# Substitutions in a minibinder against a PpiC domain-containing protein

Our target was a PpiC domain-containing protein from Flavobacteriaceae.

Target sequence: MNKFYFTLLFVLFCIPLNAQRNLFNQRYDEISKDFNIDGNELKVYQNQGKLIIFNEEKHKTKLAKKLLKSRRGKTRTIKRAYYNLEYEVIGKEKIPHYRVRYIFIDKNKFETNEAFNAYLKKIRSLLDDVTFKSIAMQYSMDYQQNVGGDSGWFKQGKTHSEFFKKATASNKLADEIFEFEVPEINAYYFVKKTHSKQDIKEVLVVETKVKK

Starting binder: DDDDDDKELRELEEKAEAFFAAMIEELKKQGKPPKAVAATKARILIQMEFAQSKQNIRNAMKFYARLR

The predicted pose of the binder on its target:
Amino acid sequence: MNKFYFTLLFVLFCIPLNAQRNLFNQRYDEISKDFNIDGNELKVYQNQGKLIIFNEEKHKTKLAKKLLKSRRGKTRTIKRAYYNLEYEVIGKEKIPHYRVRYIFIDKNKFETNEAFNAYLKKIRSLLDDVTFKSIAMQYSMDYQQNVGGDSGWFKQGKTHSEFFKKATASNKLADEIFEFEVPEINAYYFVKKTHSKQDIKEVLVVETKVKK
Amino acid sequence: DDDDDDKELRELEEKAEAFFAAMIEELKKQGKPPKAVAATKARILIQMEFAQSKQNIRNAMKFYARLR
Repeated sequence: MNKFYFTLLFVLFCIPLNAQRNLFNQRYDEISKDFNIDGNELKVYQNQGKLIIFNEEKHKTKLAKKLLKSRRGKTRTIKRAYYNLEYEVIGKEKIPHYRVRYIFIDKNKFETNEAFNAYLKKIRSLLDDVTFKSIAMQYSMDYQQNVGGDSGWFKQGKTHSEFFKKATASNKLADEIFEFEVPEINAYYFVKKTHSKQDIKEVLVVETKVKK
Repeated sequence: DDDDDDKELRELEEKAEAFFAAMIEELKKQGKPPKAVAATKARILIQMEFAQSKQNIRNAMKFYARLR
């Protein structure tokens, strides 16, 4: 790669905030919604320091556990060599989360409807004899293939709304396997409802650096 | 101790968001149809919700880097 590409990559990295403004604003709006904090108030905190979310299922460090137990307004300090890191809890909520296993099929990978339908028929033929996890590891077409289609815990957010609505439909029974299409992204899914909805604790904190 | 692990995860998450944002802008510059760009963005957003560990995030970036 010549020096022009290195310079361009550096400029893109230094400007990602402007290029990501729509993505950043969506994430910002989601934080406001999840923690029930006015958007203008949230901007004040963001100007004070870095906004960080700790989730009790995802973040298992000593600091995360302490912050997840803390009330709004509580401050925790971590000493570093040249500065202290201060964490103020500004929001705390139990937020509904979902977890499924899924098989993603990219309809763009098939030259004909007949080939696509044959792929679906093959998967369906295995459902009674092979674990869903094993089928996902073999037939799913996205990264989650490597973990047997396990989504991990996810919440309503920036995820494609039709995918979220269909994957988390409330009328599905425990361990039920169901199928749906998301035409806007040319995708087909098999989903197994592996977990019940769970309200998971999250805390929103402001991290600031304080010179020693 | 283990507190640096969460910081490293957050830094990697930020890097991944920047990587995917740059990838979306590159697709627009290549003249890809807006509907195809929107579909790619939607799939990436689904994956961003599901990448839960440092290794999974790295693997997701590698996966999508091959889709140029």

Every structure and binding outcome here was predicted by computation, and none was measured experimentally.

## 1. M to F at position 48

It seemed that M to F at position 48, in helix 2, was inconsequential for predicted binding. Methionine had no steady partner, whereas phenylalanine rested against target L23 and F24. Binder D2 and D3 lost contacts, though, perhaps offsetting that gain. The starting design remained the reference, our best so far.

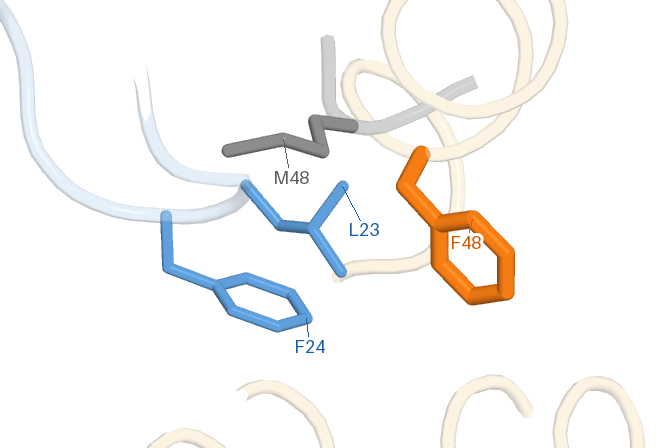
M to F at position 48, with the old side chain gray, the new one orange, and target L23 and F24 blue. Each close-up shows one of several predicted models, with close polar atoms joined by dashes; some don't hold up in repeat predictions, and the text doesn't count them.

## 2. D to T at position 1, K to R at position 7

D to T at position 1 and K to R at position 7 had a neutral influence on modelled binding. The binder's first residue found no steady partner either way, and in helix 1, arginine gave up only lysine's faint contact with target Y83. Neither substitution was kept.

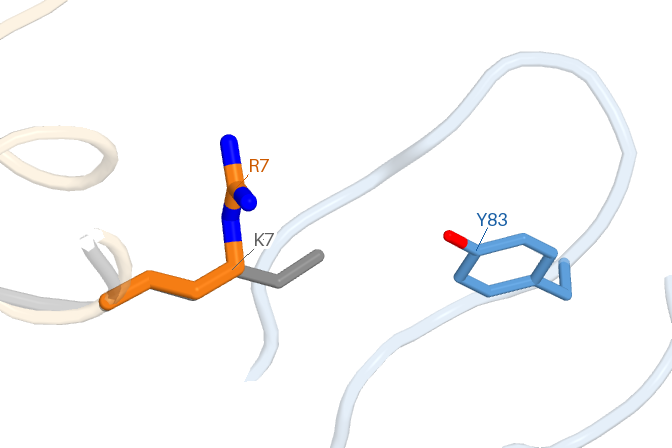
K to R at position 7, with target Y83.

## 3. N to D at position 59

The outcome of N to D at position 59 was a more stable predicted complex, and a new reference. This helix 3 residue had grazed target Y143 and now brushed N146 too, while binder I44 settled against target L23. Such light contacts did not clearly explain the gain.

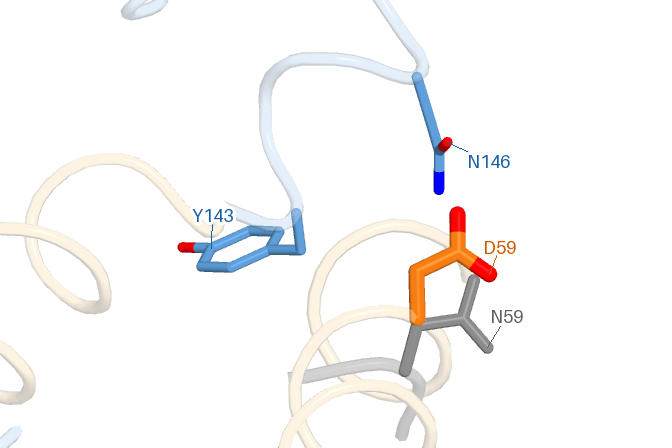
N to D at position 59, with target Y143 and N146.

## 4. D to E at position 5, M to F at position 48

So, D to E at position 5 plus M to F at position 48, versus the reference: the mutant was predicted to bind tighter, and both were kept. Position 5, in helix 1, still skimmed target T61. Position 48 held onto target F24 but let go of Y143, and binder N56 gained a hydrogen bond to target Q144. This comparison could credit neither substitution alone.

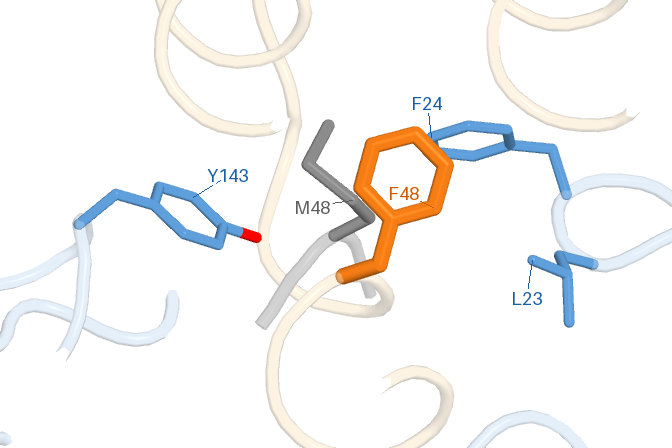
M to F at position 48, with target L23, F24 and Y143.

## 5. A to D at position 39

Placed in the reference, A to D at position 39 appeared unfavorable to predicted binding and was dropped. The helix 2 alanine had lightly touched target E184 and I185, and aspartate pressed against I185. A negative charge was plausibly unwelcome beside an acid and a hydrophobic side chain.

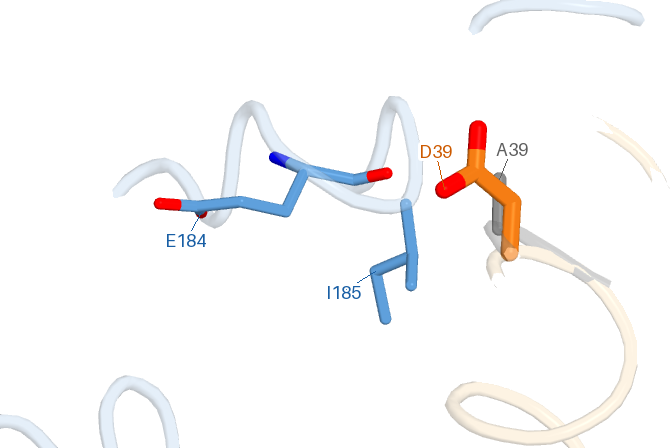
A to D at position 39, with target E184 and I185.

## 6. A to D at position 42

A to D at position 42, within the binding region of helix 2, disfavored modelled binding, so alanine stayed. It had packed against target E184, whereas aspartate met target H160 instead. This spot may have had little tolerance for a larger, polar side chain.

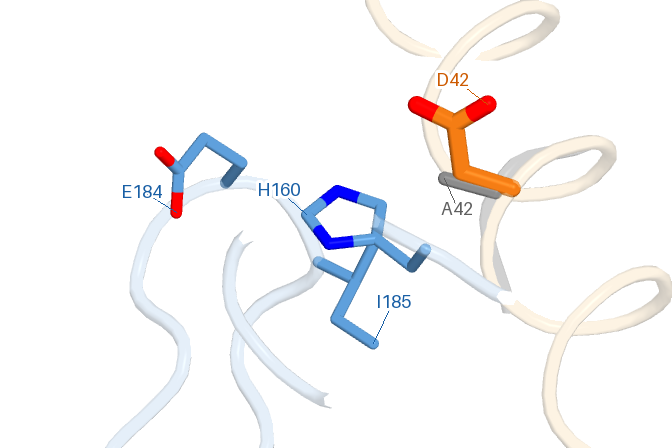
A to D at position 42, with target H160, E184 and I185.

## 7. F to M at position 48

The outcome of the reversal, F to M at position 48, was essentially unchanged predicted stability, and F48 stayed. Phenylalanine had leaned on target F24, while methionine only grazed F24 and Y143. As in mutant 1, the ring seemed dispensable, hinting that binder E5 had mattered in mutant 4, although its contacts offered no reason.

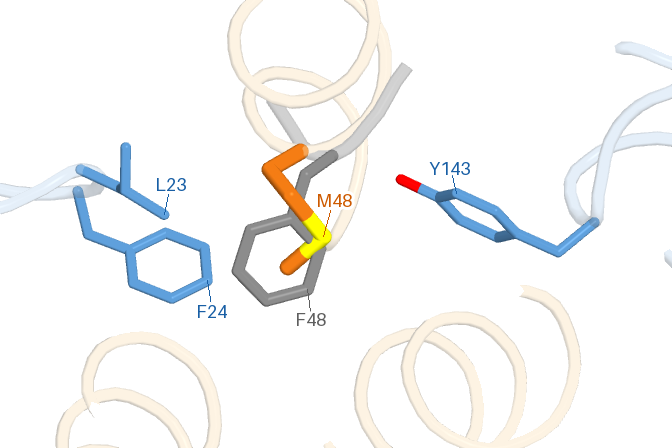
F to M at position 48, with target L23, F24 and Y143.

## 8. R to K at position 43

So, R to K at position 43 against the reference: the mutant was expected to bind more weakly, and was set aside. From helix 2, lysine preserved the salt bridge to target D106 and the packing against F104 and I185, but lost the hydrogen bond to the I185 backbone. Charge alone apparently could not replace arginine's branched, hydrogen-bonding tip.

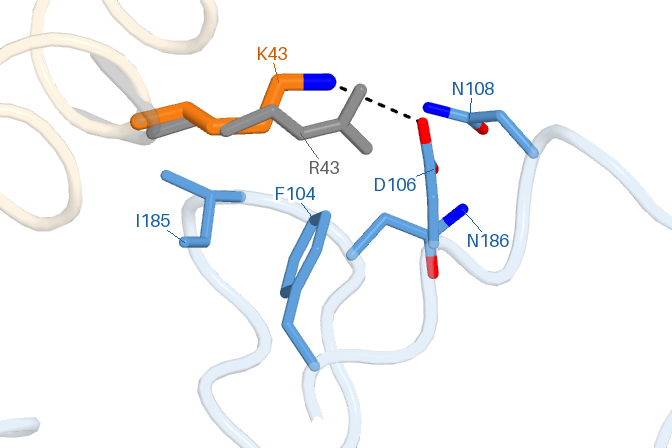
R to K at position 43, with target F104, D106 and I185.

## 9. E to D at position 49

It seemed that E to D at position 49 made little difference to computed binding, and it was not retained. The helix 2 glutamate had brushed target L23, F154 and T159. Aspartate packed against target K158 and T159 and hydrogen-bonded to the latter. The cost of shedding water may have cancelled those gains.

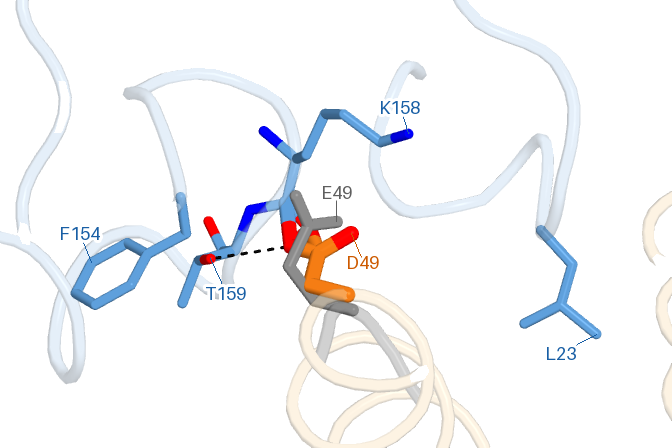
E to D at position 49, with target L23, F154, K158 and T159.

## 10. A to M at position 39, A to L at position 60

Together, A to M at position 39 and A to L at position 60 favored predicted binding, and both entered the reference. Methionine packed against target I185, which alanine had scarcely reached, and leucine maintained helix 3's contact with target Y143. Binder R43 also gained a hydrogen bond to the target's N186 backbone. Larger hydrophobic side chains may have fitted these surfaces better, but their contributions were not separated.

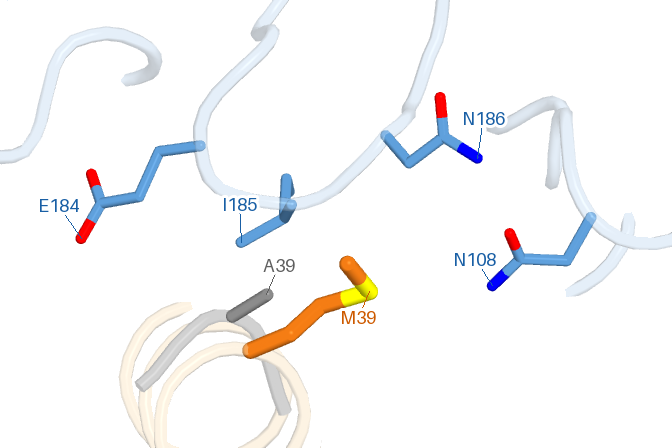
A to M at position 39, with target E184, I185 and N186.

## 11. A to N at position 42, K to Q at position 62

The outcome of A to N at position 42 with K to Q at position 62 was a less stable modelled complex, and both were discarded. Position 62 had no steady partner before or after. Asparagine lost alanine's slight contact with target E184, and binder E49 and F50 parted from target F164. Mutant 6 made position 42 the likelier cause, without proving it.

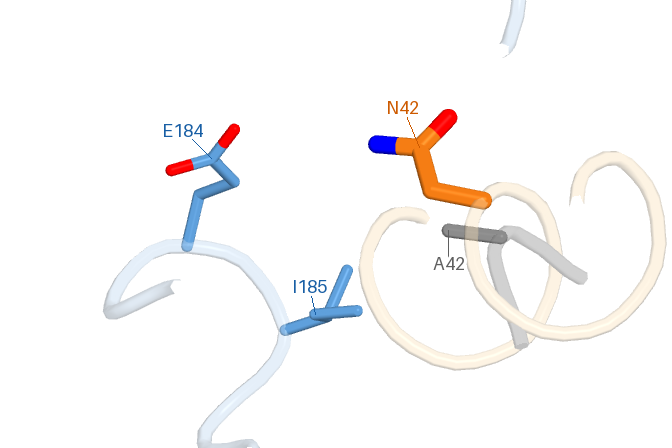
A to N at position 42, with target E184 and I185.

## 12. R to F at position 43

Now, R to F at position 43 versus the reference: predicted binding was far weaker, and arginine stayed. The ring lay against target F104, but the salt bridge to D106 and the hydrogen bonds to the I185 and N186 backbones vanished. Alongside lysine's milder setback, this suggested that both charge and hydrogen bonding mattered.

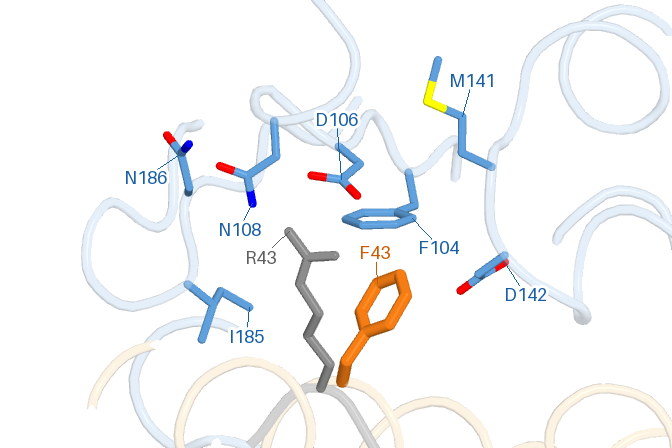
R to F at position 43, with target F104, D106, I185 and N186.

## 13. E to D at position 17, F to L at position 50

E to D at position 17 with F to L at position 50 appeared inconsequential for predicted binding, and neither was adopted. In helix 2, leucine retained contact with target Y102, F154, F163 and F164, but lost Q144 and S151. In helix 1, aspartate still met target F24 and added hydrogen bonds to the L23, F24 and N25 backbones. Either both substitutions were tolerated or one compensated for the other.

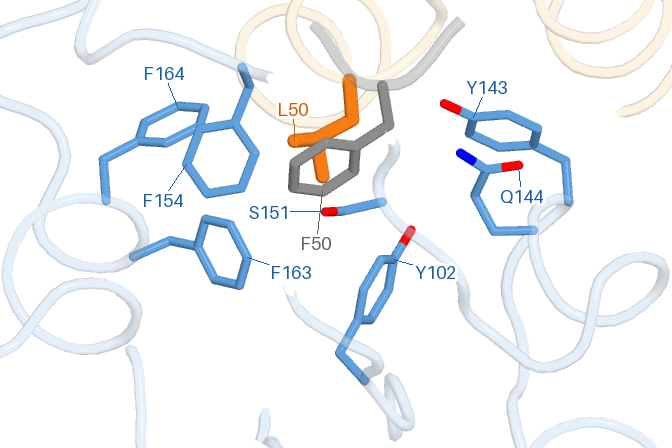
F to L at position 50, with target Y102, F154, F163 and F164.

## 14. F to I at positions 50 and 63

F to I at position 50 and F to I at position 63 strongly disfavored modelled binding, so the reference stood. Position 50 lost target F154, F164 and its backbone hydrogen bond to Q144. Position 63, in helix 3, traded target D142 for Y143, and the binder shifted on the target. Isoleucine, branched near the backbone, may have fitted poorly at either site.

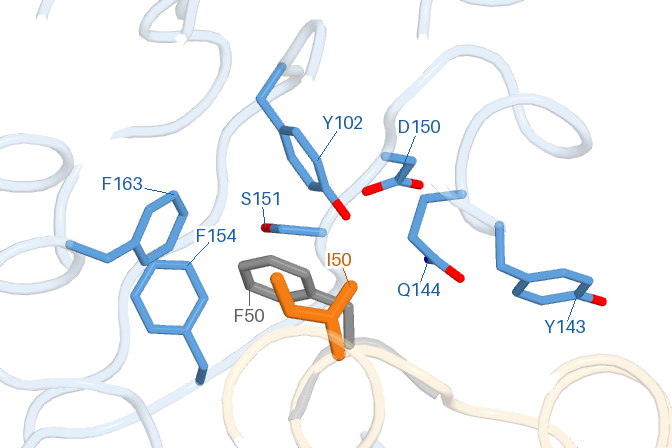
F to I at position 50, with target Y102, Q144, F154 and F163.

## 15. D to I at position 2, K to R at position 29

The outcome of D to I at position 2 with K to R at position 29, both in helix 1, was a greatly destabilized predicted complex. Neither went forward. Position 2 lost its packing against target T61 and its hydrogen bond to the K62 backbone, while position 29 never steadily engaged the target. That pointed toward the missing aspartate, though no mutant isolated it.

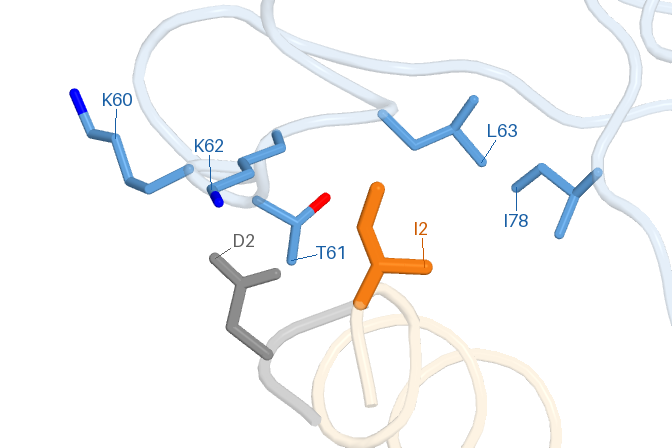
D to I at position 2, with target T61, K62 and L63.

## 16. N to G at position 56

So, N to G at position 56 versus the reference: the mutant was predicted to bind tighter, and replaced it. In helix 3, asparagine had skimmed target Y143 and Q144, and glycine skimmed only Y143. Elsewhere, binder E17 formed a salt bridge with target R27, and binder I46 and F63 met target H160 and M141, respectively. Removing the side chain may have let the binder settle differently.

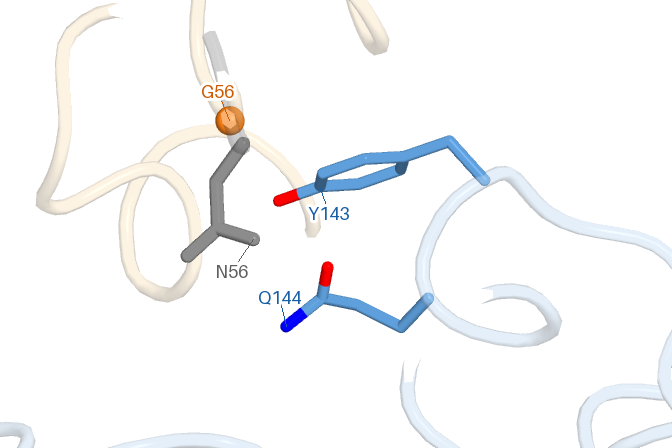
N to G at position 56, with target Y143 and Q144.

## The final design and what the predictions favored

Mutant 16 was the best overall, predicted to bind far better than the start, with a confidently modelled interface. Its new residues were E5, M39, F48, G56, D59 and L60.

Final binder: DDDDEDKELRELEEKAEAFFAAMIEELKKQGKPPKAVAMTKARILIQFEFAQSKQGIRDLMKFYARLR

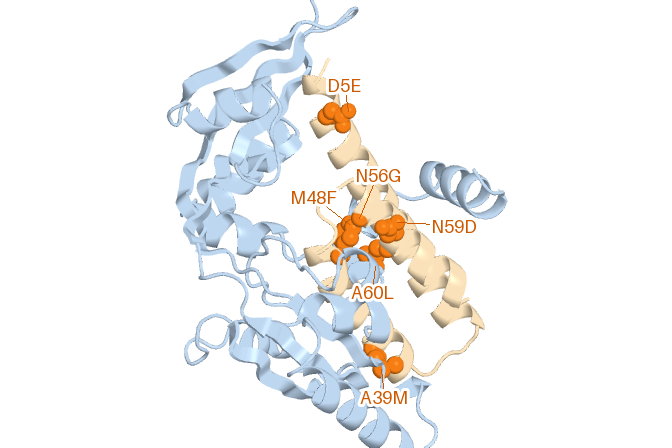
The final complex, with the target pale blue, the binder pale orange, and side chains differing from the start as orange spheres.

What did this target want? On binder helix 2, the predictions favored arginine at 43, bridging target D106 and the I185 and N186 backbones. They favored a large hydrophobic residue at 50 among the target's aromatic rings, with phenylalanine retained and leucine possibly tolerated. Nearby, they favored alanine at 42 and, when paired with leucine at 60, methionine at 39.

On helix 3, they favored glycine at 56 and aspartate at 59, with binder D59, L60 and F63 gathered around target Y143. On helix 1, they appeared to favor aspartate at 2, hydrogen-bonded to the target's K62 backbone.

The choices to avoid, by these predictions, were aspartate at binder positions 39 or 42 and lysine or phenylalanine at 43. Less certainly, since they came in pairs, the same went for asparagine at 42 and isoleucine at 2, 50 or 63.